Biochemist: How does a binder grip a surface where small nonpolar patches lie among arginines and glutamates? The target is the RCK C-terminal domain of the putative transport protein PC1_1686 from Pectobacterium carotovorum subsp. carotovorum.

Target sequence: LDADSQRKVYLPVIRAYRVGPELVDWAAGKNLRELGIYRQTGCYIERIRRNGILASPDGDAVLQIGDEIALVGYPDSHSRLNSNFRD

Starting minibinder, 87 residues: MDIAFLLGDKKLKFLVENDIVYIFVGKKSEEYFSTKADLELTVPLKNLGKQMNGPMYPIFKKYMKIDRPFLVKLANYVIEEYKLENQ

A model of the two together, with the target as the first chain:
Amino acid sequence: LDADSQRKVYLPVIRAYRVGPELVDWAAGKNLRELGIYRQTGCYIERIRRNGILASPDGDAVLQIGDEIALVGYPDSHSRLNSNFRD
Amino acid sequence: MDIAFLLGDKKLKFLVENDIVYIFVGKKSEEYFSTKADLELTVPLKNLGKQMNGPMYPIFKKYMKIDRPFLVKLANYVIEEYKLENQ
């Protein structure tokens, strides 16, 4: 296997991202339905953690600074996430 | 850094902090932020690949359906993602 083949993993990956000011500014007050996270990133939100409390990510949810979001997606979808999703 | 892989009915999670890797195998249905796991292992990051290819692989076979080459591939993915994050 070459290096690219060894790095390509074809199964869902979950990673947590902390919501910071850059992501909140990018979201501009929109809820998850309006943002279209899956359409834009190829990842979906499995869970949100806010102040240690777990919440389901419904379409009316609005991300806030300090939220931790667990995103599920294939490796290349995670690689394409913009800098607003990375700490 | 946290990265989890969904494989069959299992979730394999790697948590990397201060060059130490904490490894968790649990149910796929267990939500991402939970620390509940059927298997918990600790290994220095520099030893991760060697341990997955060697002494620790038989332990993983007891808790999930995975072959040695694929476990090593996942470990290498984690190592490379850690390097990228700490550039």

Structural biologist: It has to cover those patches while accommodating the nearby charges. All structures and binding outcomes here are computational estimates, and none has been measured.

Biochemist: Binder loop residue Tyr32 contacts target Ile14, Arg15, Ala16 and Ala70, and its backbone hydrogen-bonds to target Glu46. Does Tyr32→Ile improve predicted recognition?

Structural biologist: No, it is about the same, so the starting design remains the current lead. Isoleucine touches target Ile14, Arg47 and Ala70. Elsewhere, a backbone hydrogen bond to target Pro12 gives way to one with Ala16, so gains may offset losses.

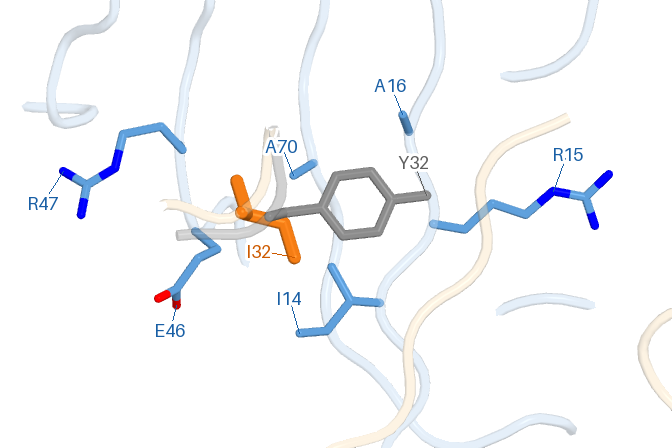
Tyr32→Ile, with the old side chain gray, the new one orange, and target Ile14, Arg15, Ala16, Glu46, Arg47 and Ala70 blue. Dashes in these pictures mark polar contacts in a single prediction; a bond that most other predictions lack is treated as absent in the text.

Biochemist: Binder Glu31 rests against target Leu54, close to Glu46. True or false: Glu31→Ser would cost some predicted binding.

Structural biologist: False; it gains, and becomes the current lead. Ser31 meets target Arg47, and removing a carboxylate beside target Glu46 probably also eases repulsion.

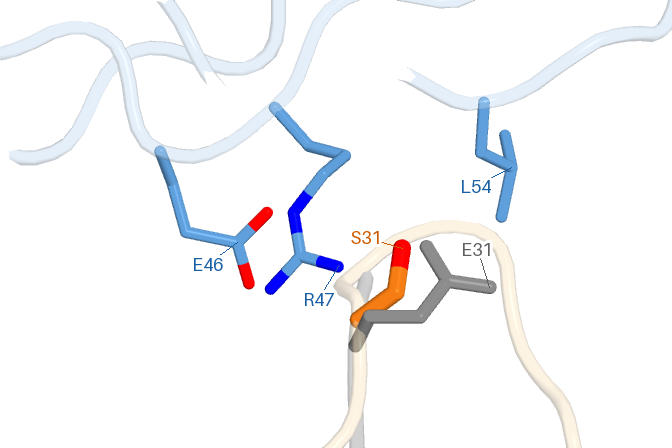
Glu31→Ser beside target Glu46, Arg47 and Leu54.

Biochemist: With Ser31 in place, binder Tyr32 still covers the patch around target Ile14 and Ala70. Can Tyr32→Ile out-bind the current lead in the model?

Structural biologist: No, it falls short. Isoleucine reaches only target Ile14 and Arg15. It apparently covers the patch less fully than a ring, at a cost that depends on the surrounding loop.

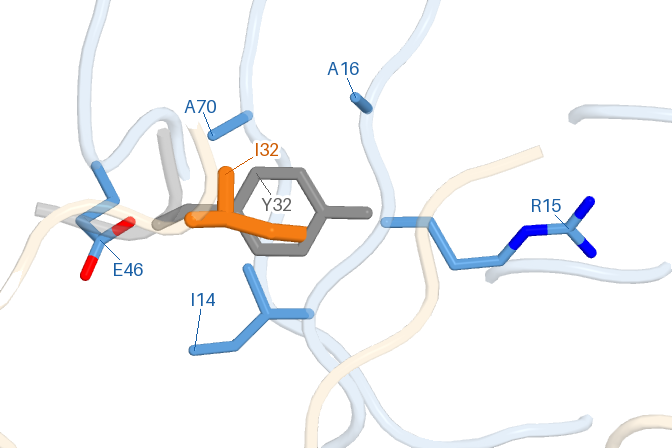
Tyr32→Ile with target Ile14, Arg15, Ala16, Glu46 and Ala70.

Biochemist: So if I introduce Tyr32→Arg over that same patch, does predicted binding go down?

Structural biologist: Yes, it drops sharply. Arginine forms a salt bridge with target Glu68 but lies near the like charge of Arg49, while binder Phe33 loses target Ala16 and Arg47. An ion pair seems a poor trade for that packing.

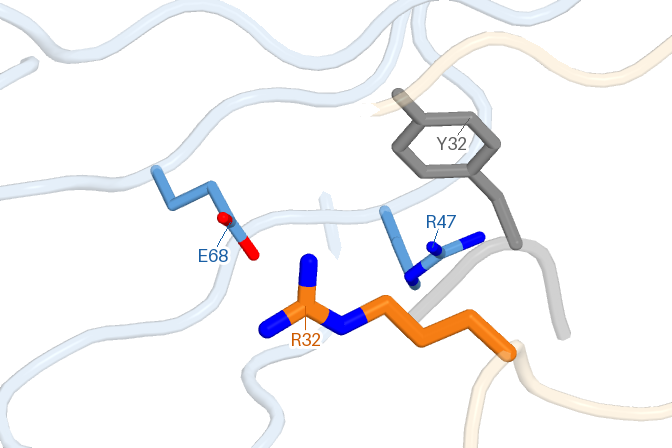
Tyr32→Arg near target Arg47 and Glu68, with the old binder laid onto the new pose.

Biochemist: Binder Glu30, in the same loop, only grazes target Glu46. Does Glu30→Lys confer better modelled recognition?

Structural biologist: No, recognition worsens. Lysine also just brushes Glu46, forming no salt bridge. Binder Ala4 loses its packing against target Ile14, but the local contacts offer no clear explanation.

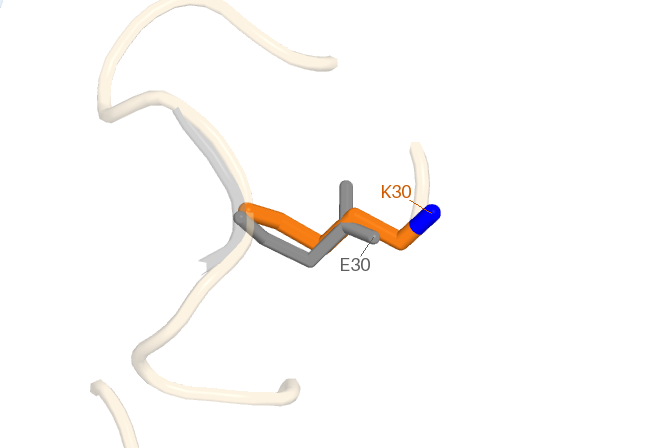
Glu30→Lys, with no target residue close enough to draw.

Biochemist: Beside Tyr32 and its patch, binder Phe33 lies against target Ala16, Arg47, Arg49, Leu54, Glu68 and Ala70. True or false: Tyr32→Gln + Phe33→Gln would cost predicted binding.

Structural biologist: True, much is lost, and the binder cannot be placed reliably. Polar amides probably cannot replace the rings' broad faces, though this round cannot separate the substitutions.

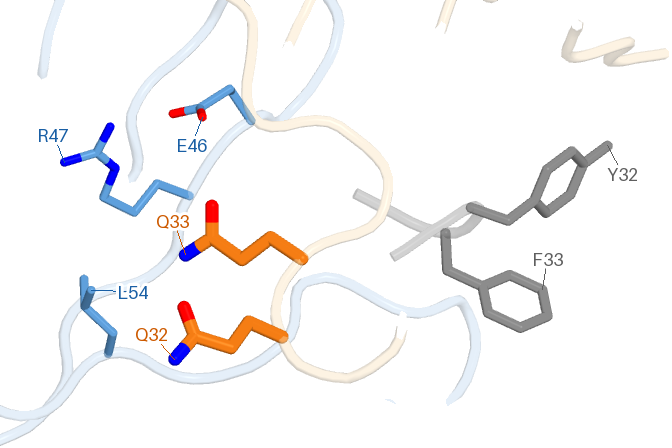
Tyr32→Gln + Phe33→Gln near target Glu46, Arg47 and Leu54, with the old binder superimposed on the new pose.

Biochemist: Can Tyr32→Gln alone, changing just the ring over target Ile14, out-bind the current lead?

Structural biologist: No, it is predicted to fall far short, again without a trustworthy pose. Glutamine is presumably too polar for this patch, even with binder Phe33 intact.

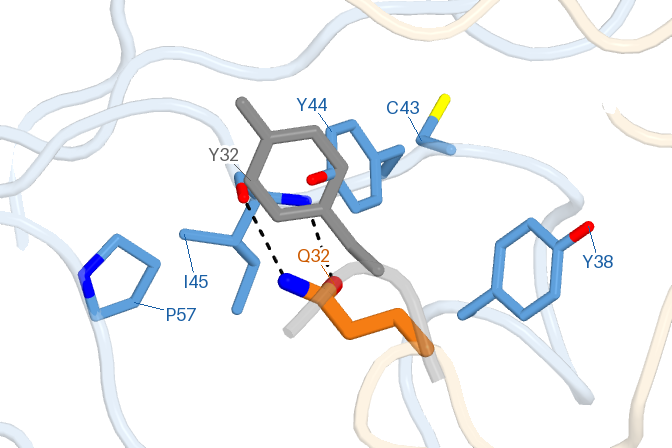
Tyr32→Gln near target Tyr38, Cys43, Tyr44, Ile45 and Pro57, with the old binder laid onto the new pose.

Biochemist: Binder Ser31 touches target Arg47. If I introduce Ser31→His, does expected binding go down?

Structural biologist: No, it holds steady, and serine stays. Histidine keeps target Arg47 and adds Leu54, so there appears to be room for a ring but little reward.

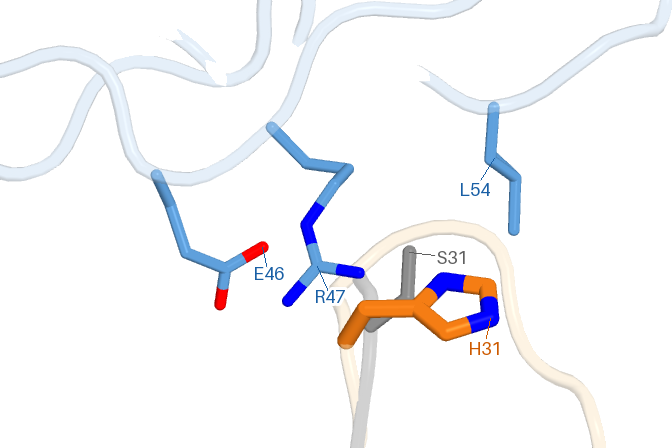
Ser31→His beside target Glu46, Arg47 and Leu54.

Biochemist: Leu6, on the binder's first strand, pairs its backbone with target Pro12 and contacts Pro12 and Ile14, beside Tyr32's patch. Does Leu6→Ile + Tyr32→Phe improve predicted recognition?

Structural biologist: No; recognition is essentially unaffected, and neither is kept. Both preserve the old contacts, suggesting that tyrosine's ring matters more than its hydroxyl.

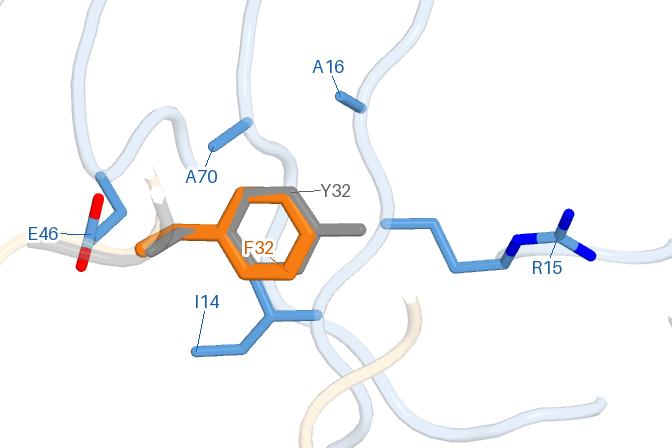
Tyr32→Phe with target Ile14, Arg15, Ala16, Glu46 and Ala70.

Biochemist: True or false: Phe33→Gln, replacing the ring among target Ala16, Arg47, Leu54 and Ala70, would cost modelled binding.

Structural biologist: True, a great deal. Glutamine touches target Arg49 and hydrogen-bonds to Glu68, but the remaining packing disappears, as does binder Tyr32's bond to target Glu46. The ring probably seats the whole loop.

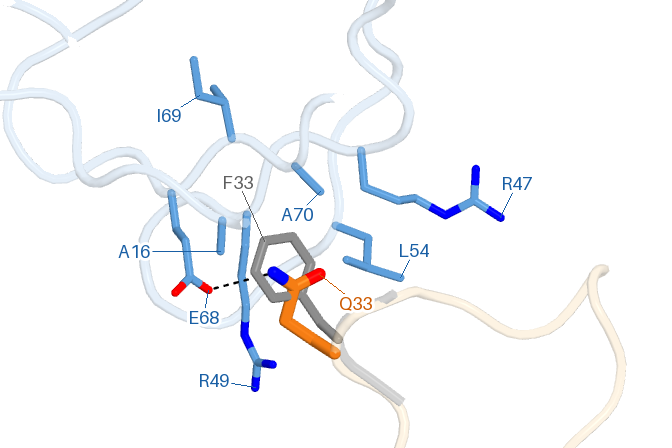
Phe33→Gln among target Ala16, Arg47, Arg49, Leu54, Glu68 and Ala70.

Biochemist: Can Leu6→Ile alone, against target Pro12 and Ile14, out-bind the current lead?

Structural biologist: No, the prediction is a tie, so leucine stays. Isoleucine keeps the same packing and backbone hydrogen bond, and either isomer seems to fit.

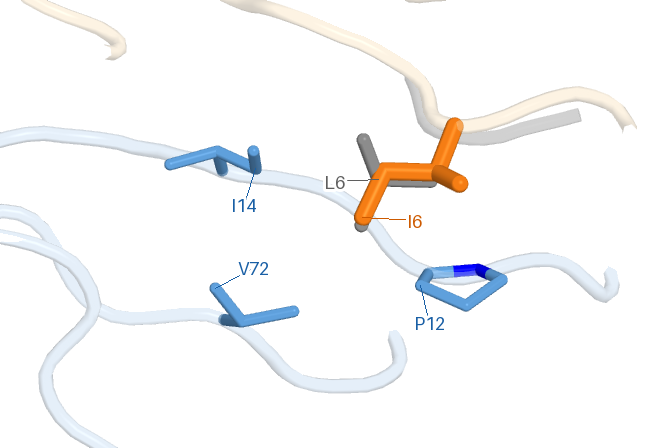
Leu6→Ile beside target Pro12, Ile14 and Val72.

Biochemist: So if I introduce Ser31→Gln, where serine meets target Arg47, does computed binding go down?

Structural biologist: Yes, it drops. Glutamine merely skims target Glu46, Arg47 and Leu54. Since serine and histidine both settle against Arg47, fit may matter here as well as charge.

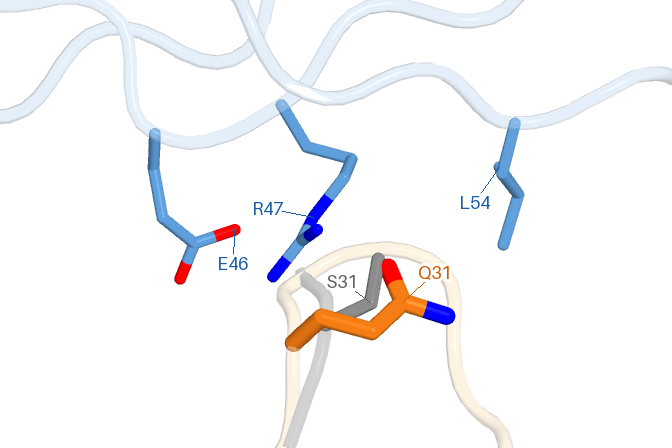
Ser31→Gln with target Glu46, Arg47 and Leu54.

Biochemist: Binder Phe33 spans the surface from target Ala16 to Leu54. Does Phe33→Val confer improved recognition?

Structural biologist: No, predicted recognition worsens greatly, and no dependable pose emerges. Valine is nonpolar but probably too short to cover that surface.

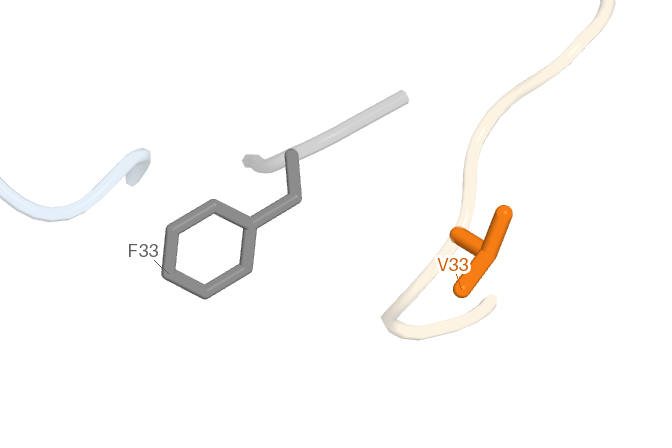
Phe33→Val, with the old binder laid onto the new pose and no target residue close enough to draw.

Biochemist: Binder Asp2, on the first strand, brushes target Arg15, which binder Tyr32 also contacts. True or false: Asp2→Tyr + Tyr32→Trp would cost predicted binding.

Structural biologist: True, the loss is large, and the binder's placement is uncertain. Tryptophan may be too bulky, but either substitution could be responsible.

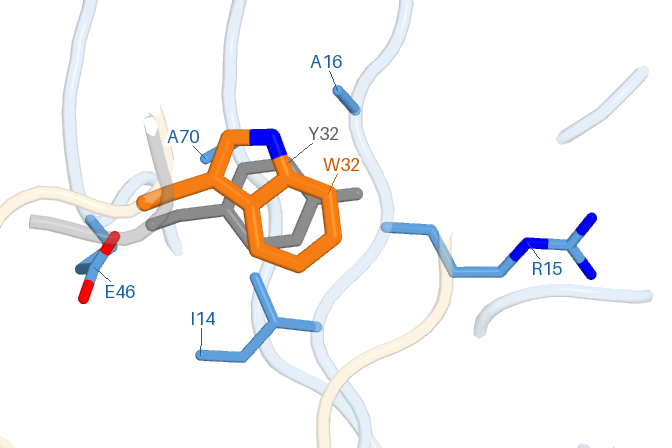
Tyr32→Trp with target Ile14, Arg15, Ala16, Glu46 and Ala70.

Biochemist: Lys73, on the binder's third helix, leans on target Gln6 and Val9. Can Lys73→Ala out-bind the current lead?

Structural biologist: Yes, it is predicted to, and it becomes the current lead. Ala73 sits against target Arg7. A small, neutral side chain may suit that positive neighbour, at least in this helix sequence.

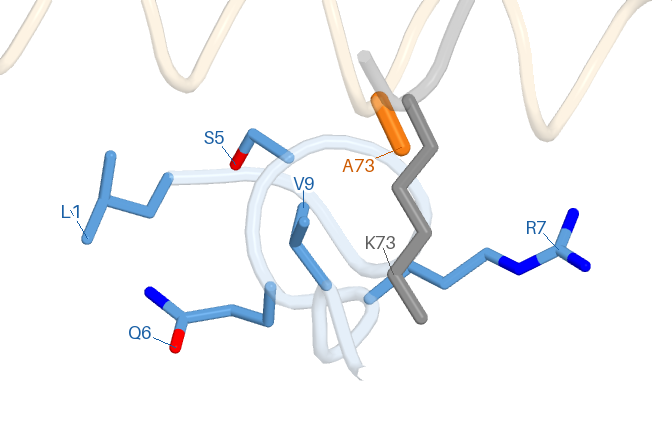
Lys73→Ala near target Ser5, Gln6, Arg7 and Val9.

Biochemist: Binder Asp2 now grazes target Ile14 and Arg15, while binder Leu6 still holds target Pro12 and Ile14. If I introduce Asp2→Leu + Leu6→Ile, does modelled binding go down?

Structural biologist: No, it rises slightly, and both are carried forward. The contacts are unchanged and don't explain the gain. Leu6→Ile alone ties in an earlier round, which tentatively points to Leu2.

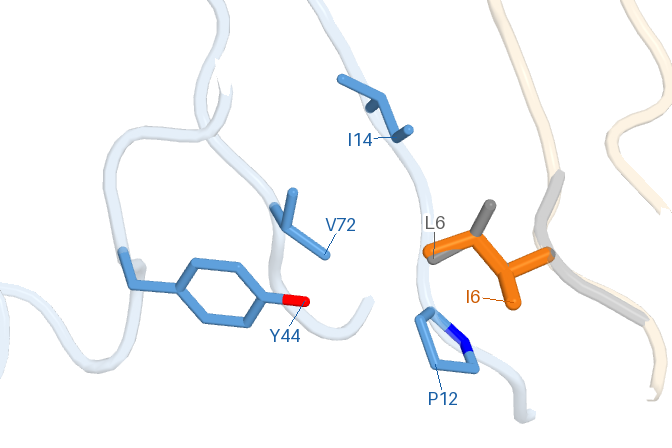
Leu6→Ile with target Pro12, Ile14, Tyr44 and Val72.

Biochemist: Binder Ala4 touches target Ile14 and pairs with its backbone; binder Tyr77, on the third helix, covers target Val9 and Pro75. Does Ala4→Met + Tyr77→Lys improve predicted recognition?

Structural biologist: No, it worsens greatly. Met4 keeps alanine's contacts, but Lys77 retains only Val9, and binder Glu85 loses its salt bridge to target Arg15. Lost ring packing or crowding by methionine could each contribute.

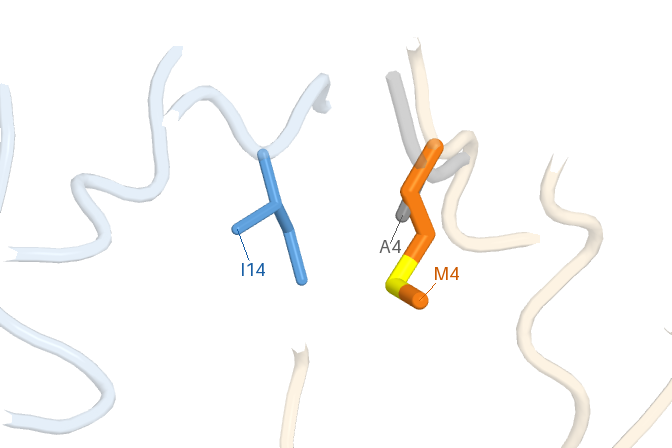
Ala4→Met beside target Ile14.

Biochemist: Binder Ala73 meets target Arg7, and binder Leu74 meets target Val9. True or false: Ala73→Lys + Leu74→Ile would cost expected binding.

Structural biologist: False; binding is retained, and the current lead stands. Lysine stretches along the target's N-terminal segment, hydrogen-bonding to the backbones of Ala3 and Arg7, while Ile74 hardly reaches target Val9 and Leu11. Gains and losses may cancel, so lysine's effect seems to depend on context.

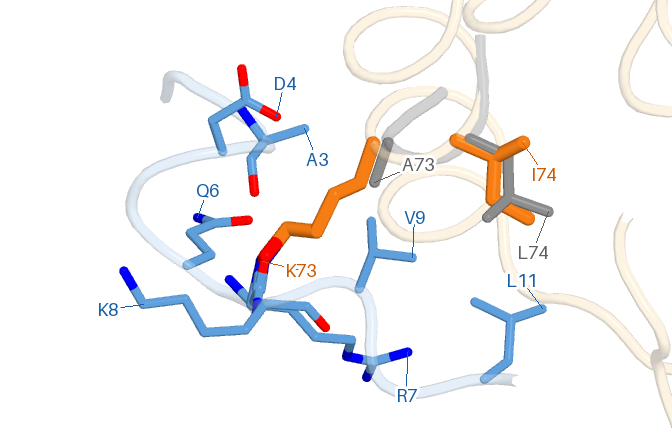
Ala73→Lys + Leu74→Ile near target Ala3, Asp4, Arg7, Lys8, Val9 and Leu11.

Biochemist: Which design ranks highest overall?

Structural biologist: The one carrying Asp2→Leu + Leu6→Ile + Glu31→Ser + Lys73→Ala. It is predicted to bind far better than the start, with a confidently modelled interface.

Its sequence: MLIAFILGDKKLKFLVENDIVYIFVGKKSESYFSTKADLELTVPLKNLGKQMNGPMYPIFKKYMKIDRPFLVALANYVIEEYKLENQ

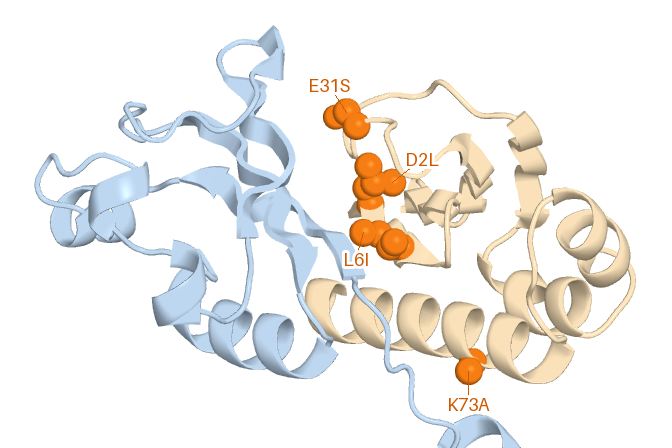
The whole final complex, with the target pale blue, the binder pale orange and side chains that differ from the start as orange spheres.

Biochemist: What does this target want from a binder?

Structural biologist: The predictions favor adjacent aromatic rings on the binder's loop: tyrosine or phenylalanine at 32, over target Ile14, Ala16 and Ala70, and phenylalanine at 33, among target Arg47, Arg49 and Leu54. They disfavor glutamine at either position, arginine at 32 and valine at 33, while isoleucine at 32 ties at best. At 31, near target Glu46, they prefer serine or histidine to glutamate or glutamine, and at 30 they prefer glutamate to lysine.

Around that loop, the favored design pairs the backbones of binder positions 4 and 6 with target Ile14 and Pro12, with leucine or isoleucine serving at 6. Binder Phe70, Leu74 and Tyr77 supply nonpolar cover for target Leu11, Val9 and Pro75, and alanine suits 73. Methionine at 4 together with lysine at 77 is best avoided. The interface charges have opposite partners: binder Lys11 with target Glu46, binder Asp67 with target Arg7, and binder Glu81 and Glu85 with target Arg15.